Tuning a minibinder against a radical SAM protein

The target is a radical SAM protein from Thermodesulfobacteriota, possibly a single domain of it: MRPIYSSETIQIDITNHCFMSCLYCSRYNRHIRPDQRRHMTVEQFKTALDTLRIWPGKIGIIGGEPLLHPDFEEMCSLLRARFNRNKLGLWTSGGKNFQTHLEMIDLTFGFIAYNEHNKEQLEKCKHQPLTVAISEVVPDEQLRNKLIDACWVQNTWCATINHFGAYFCEVAGAQDALLNEGINAWPVEHGWWKKAPVQFQDQVKALCNNCGMAIPMERELIKTKTEKFSPLLLEQFRKKGLIKVAESDVEVFDHQFTKEEIIENSRMWTPGNYRGDRSDDYAAPEGLGLTIPISD

The starting design is an 84-residue minibinder: GVTLEFLVELSDGGVTVEPLTDESLLTASQRKILSEVFRPIILAAFQDEFDDAFLESLRRKFGAKIELTESNGRRRYVIEVEVP

At the site, the binder's second strand pairs with a target strand through backbone hydrogen bonds to I112 and Y114. The binder's first helix lies alongside, covering the target's hydrophobic F98, L102 and I112 and reaching its acidic D106, while a binder loop meets target R85. Nothing here is measured in a lab, as both the structures and the effects of mutations are computed predictions.

What happens when the first candidate makes L34Y and F38V in the helix, where L34 grazes target R85 and F38 rests against target I112? Computed binding goes down. The candidate cannot be placed reliably on the target, so its contacts are unknown. Valine may leave a gap, or tyrosine may crowd its surroundings.

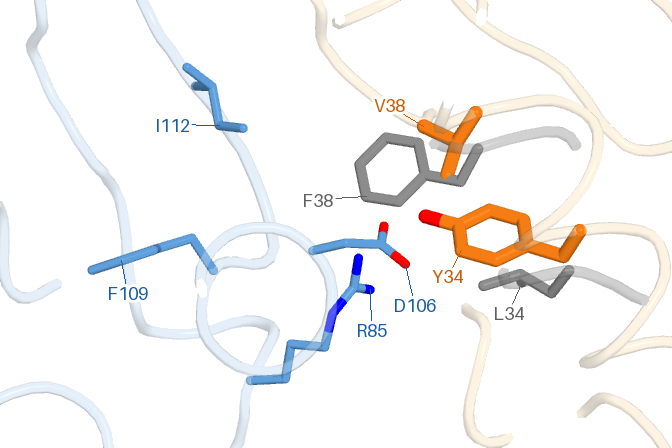
Binder mutations F38V and L34Y near target R85, D106 and I112, with old side chains gray, new ones orange and target residues blue. Each close-up shows one of several predicted models, with close polar atoms joined by dashes; some don't hold up in repeat predictions, and the text doesn't count them.

Can the strand take histidines, T16H and E18H, where both old residues touch target F111 and T16 also meets target A113 and G276? This pair lowers computed binding and leaves the binder's position uncertain. The polar rings perhaps fit poorly against this largely hydrophobic patch.

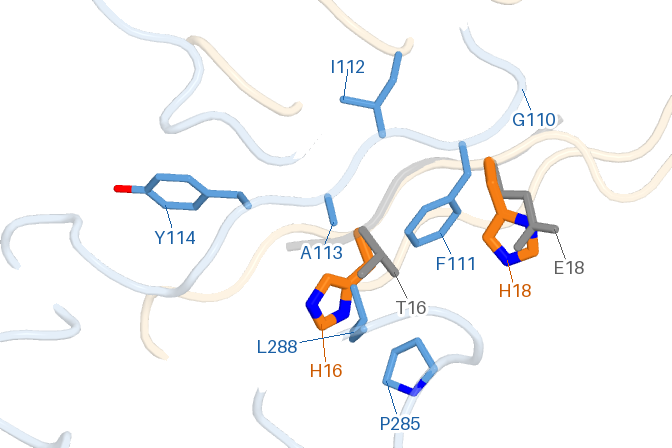
Binder T16H and E18H beside target F111, I112 and A113.

What of G14Y, P19Y and D48L together? Binder G14 skims target Y114, Q121 and G276, P19 sits on target G110, and D48 hydrogen-bonds to target N118. Computed binding goes up sharply, and this becomes the working design. Y14 leans on target N115, L48 finds no steady partner, and the Y19 backbone hydrogen-bonds to target N86 and G110. Proline lacks a backbone NH, so replacing it plausibly extends the strand pairing, although no single mutation can take the credit.

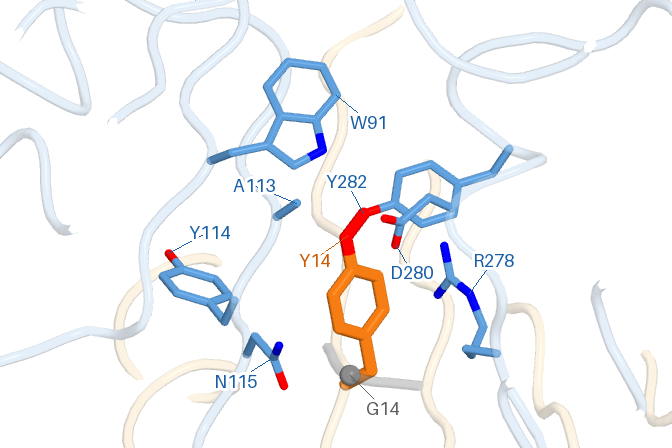
Binder G14Y with target Y114, N115 and R278.

How does the helix respond to R39N and I42Y? R39 lies against target L102 and E103 and forms a salt bridge with D106, while I42 nestles among target F98, L102, D106 and I112. There is a large drop in computed binding, and no dependable placement emerges. Asparagine cannot keep the salt bridge, and tyrosine may be too bulky for the space isoleucine fills.

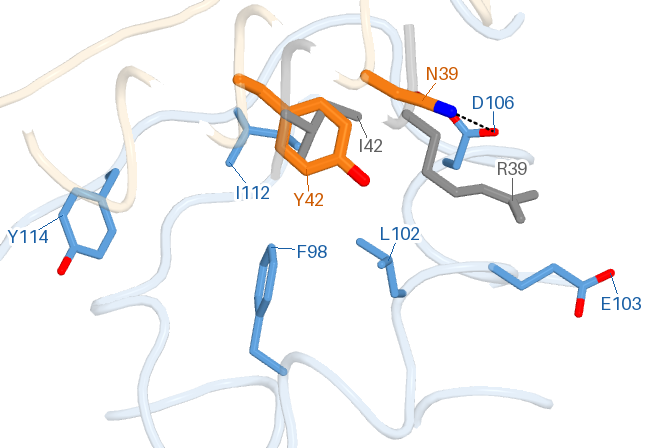
Binder I42Y and R39N against target F98, L102, D106 and I112.

What follows from V17F and S35K, given that V17 pairs with the backbone of target I112 and S35 hydrogen-bonds to target D106? Computed binding falls. F17 keeps the pairing and adds packing against I112, but K35 loses the hydrogen bond, and binder R39 packs less against target E103 and D106. Although its charge suits these acids, a long lysine may disturb the arginine already there.

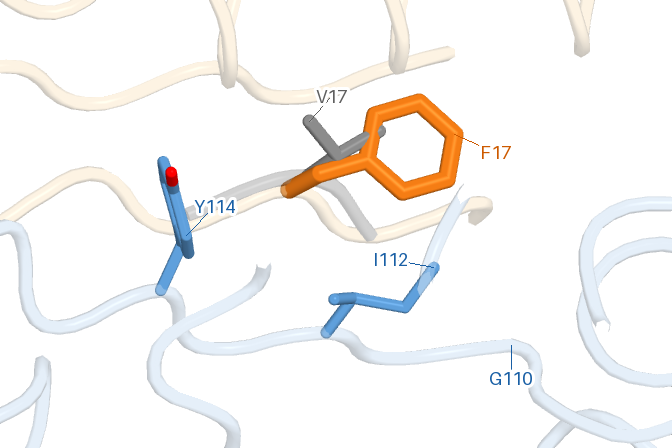
Binder V17F beside target G110, I112 and Y114.

Do E18Q and L48H make a difference? E18 now bridges to target K58 as well as touching F111, and L48 has no regular contact. Computed binding stays about level, so neither is kept. Q18 retains the F111 contact without the salt bridge, and H48 hydrogen-bonds to target E116. These changes may be minor, or they may cancel.

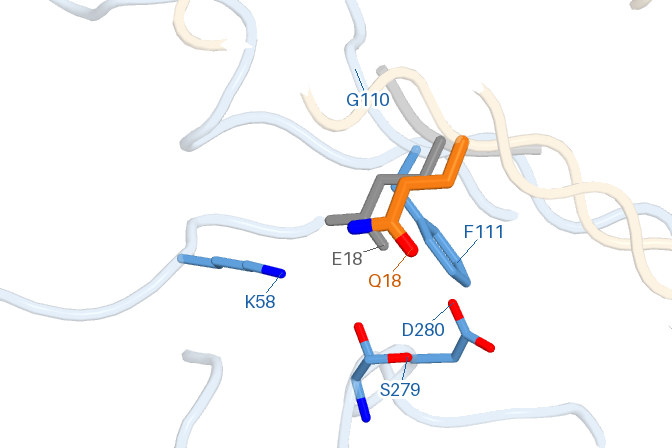
Binder E18Q near target K58 and F111.

And if L48H comes instead with S24R, at a loop serine that only brushes target N84? Again computed binding hardly moves, and the working design stands. R24 settles against N84 and H48 bonds to target E116, which suggests that added contacts at these edges count for little.

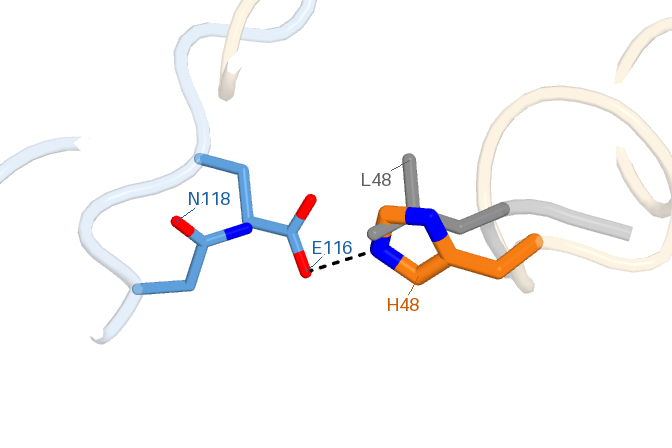
Binder L48H with target E116 and N118.

What happens when Y19V and F46Q remove two aromatic rings? Y19 holds target N86 and G110 through its backbone, and F46 lies against target G94, F98 and Y114. Computed binding rises, and both mutations join the working design. V19 keeps the backbone bonds and packs against target R85 and G110. Q46 keeps the ring's neighbours while hydrogen-bonding to the target's G94 backbone and, through its own backbone, to target H117. Valine's preference for strands and glutamine's polar tip could each contribute.

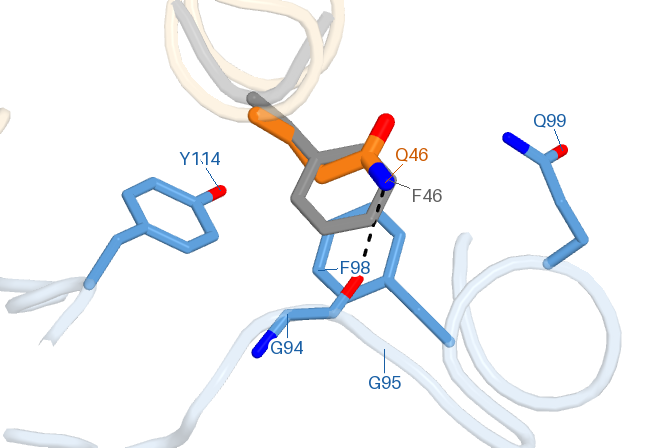
Binder F46Q among target G94, F98, Q99 and Y114.

How does a candidate with Y14G, Q46Y and L48H fare? Y14 only skirts target Y114, N115, Q121 and R278, Q46 has the bonds just described, and L48 now touches target H117 and N118. Computed binding goes down. G14 makes little contact, H48 reaches target E116, and Y46 exchanges the bonds to target G94 and H117 for others to G95 and Y114. Glutamine may suit this spot better than either aromatic ring, though it never changes alone.

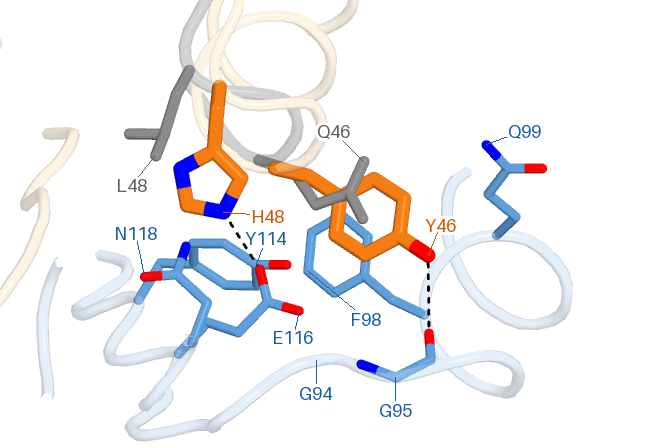
Binder Q46Y and L48H near target G94, F98, Y114 and E116.

Can phenylalanines stand in for charges, as in E23F and R39F, where E23 forms a salt bridge with target R85 and R39 with target D106? Computed binding drops steeply. F23 still touches R85, and F39 touches target L102 and D106, but both salt bridges vanish and packing loosens elsewhere. Mere contact probably cannot replace charge pairing here.

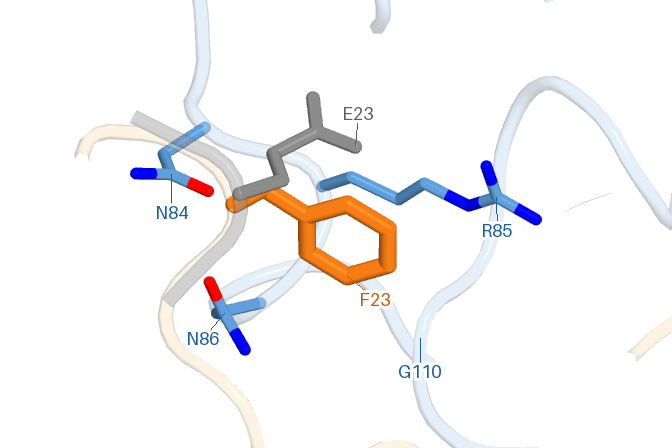
Binder E23F beside target N84, R85 and N86.

What about S35H and N72T, with S35 now lightly touching target R85, D106 and L107, and N72 making no lasting contact? Computed binding is essentially unchanged, and neither carries forward. H35 hydrogen-bonds to target R85 and rests on L107, to no evident benefit, while T72 stays unengaged.

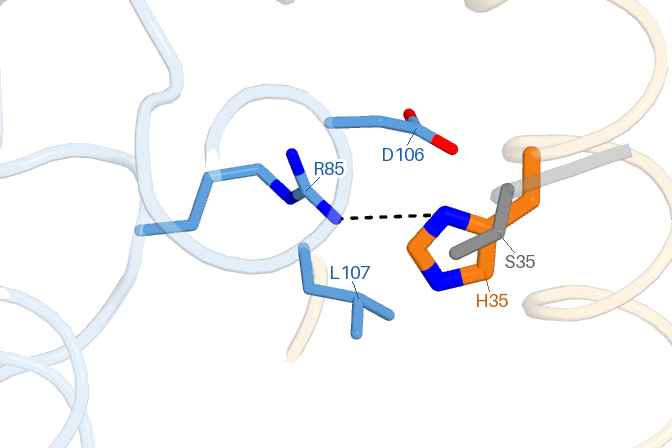
Binder S35H with target R85, D106 and L107.

What if Y14G, removing that loosely placed tyrosine, is paired with A45V, at a helix alanine lying against target Y114? Computed binding goes up, making this the working design. G14 has only glancing contacts, while V45 stays on Y114 and adds a backbone hydrogen bond to target H117. Binder F38 and L43 gain contacts with target D106 and Q99 respectively, though some other packing is lost. The larger valine may seat the helix better, but its effect is not separated from the glycine's.

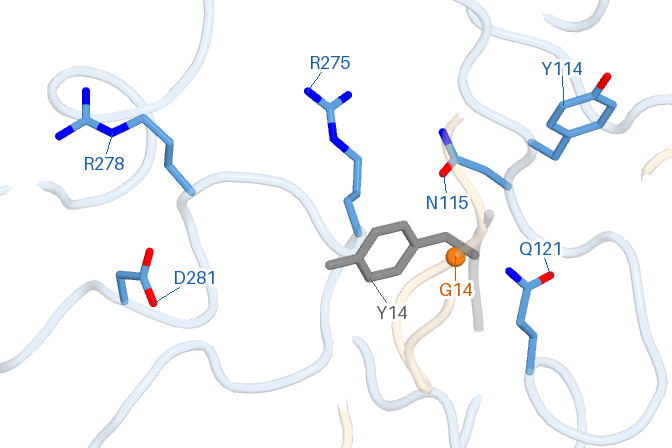
Binder Y14G near target Y114, N115 and Q121.

Do S11E and D12H shift anything? S11 grazes target Q121 and G276, while D12 touches target K124 but sits near the like charge of E120. Computed binding holds roughly steady, and the pair is dropped. E11 and H12 make only faint contacts, including with target D277, so the apparent repulsion may cost little.

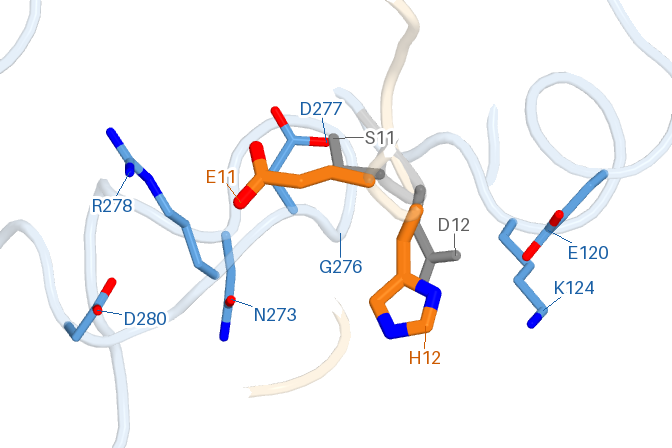
Binder D12H and S11E near target E120, K124 and D277.

What comes of T21N and R74K, where the T21 backbone bonds to target N86 and R74 forms a salt bridge with target D280? Computed binding is much the same, leaving the working design in place. K74 preserves the bridge, as its charge would suggest. Binder N21 and V19 lose their backbone bonds to N86, apparently at little cost.

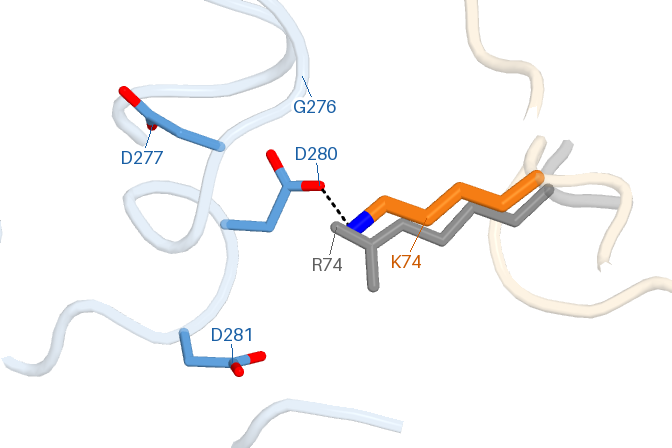
Binder R74K beside target D277, D280 and D281.

The best design carries P19V, A45V, F46Q and D48L, with a confidently predicted interface and computed binding far above the start: GVTLEFLVELSDGGVTVEVLTDESLLTASQRKILSEVFRPIILAVQQLEFDDAFLESLRRKFGAKIELTESNGRRRYVIEVEVP

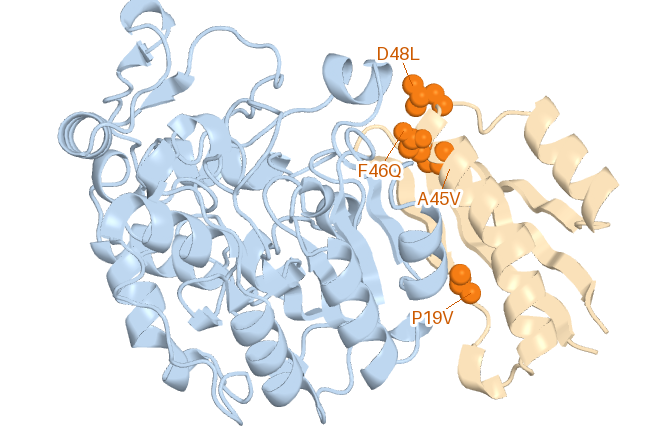
The final complex, with the target pale blue, the binder pale orange and side chains that differ from the start as orange spheres.

The predictions favor a binder strand whose positions 15, 17 and 19 pair with the backbone of target Y114, I112 and G110, with valine in place of proline at 19. Along the binder helix, they favor arginine at 39 opposite target D106, hydrophobic F38 and I42, valine at 45 against target Y114, and glutamine at 46 reaching target G94. In the binder's loops, the favored design keeps an acid at 23 for target R85 and leucine at 48 beside target N118.

Because the mutations come in groups, these preferences are inferences. The predictions argue most strongly against combinations that give up binder R39, and also disfavor those bringing histidines to 16 and 18 or aromatic rings to 17, 23, 34, 42 or 46. Extra contacts from binder positions 24, 35 and 48 bring no clear gain in computed binding.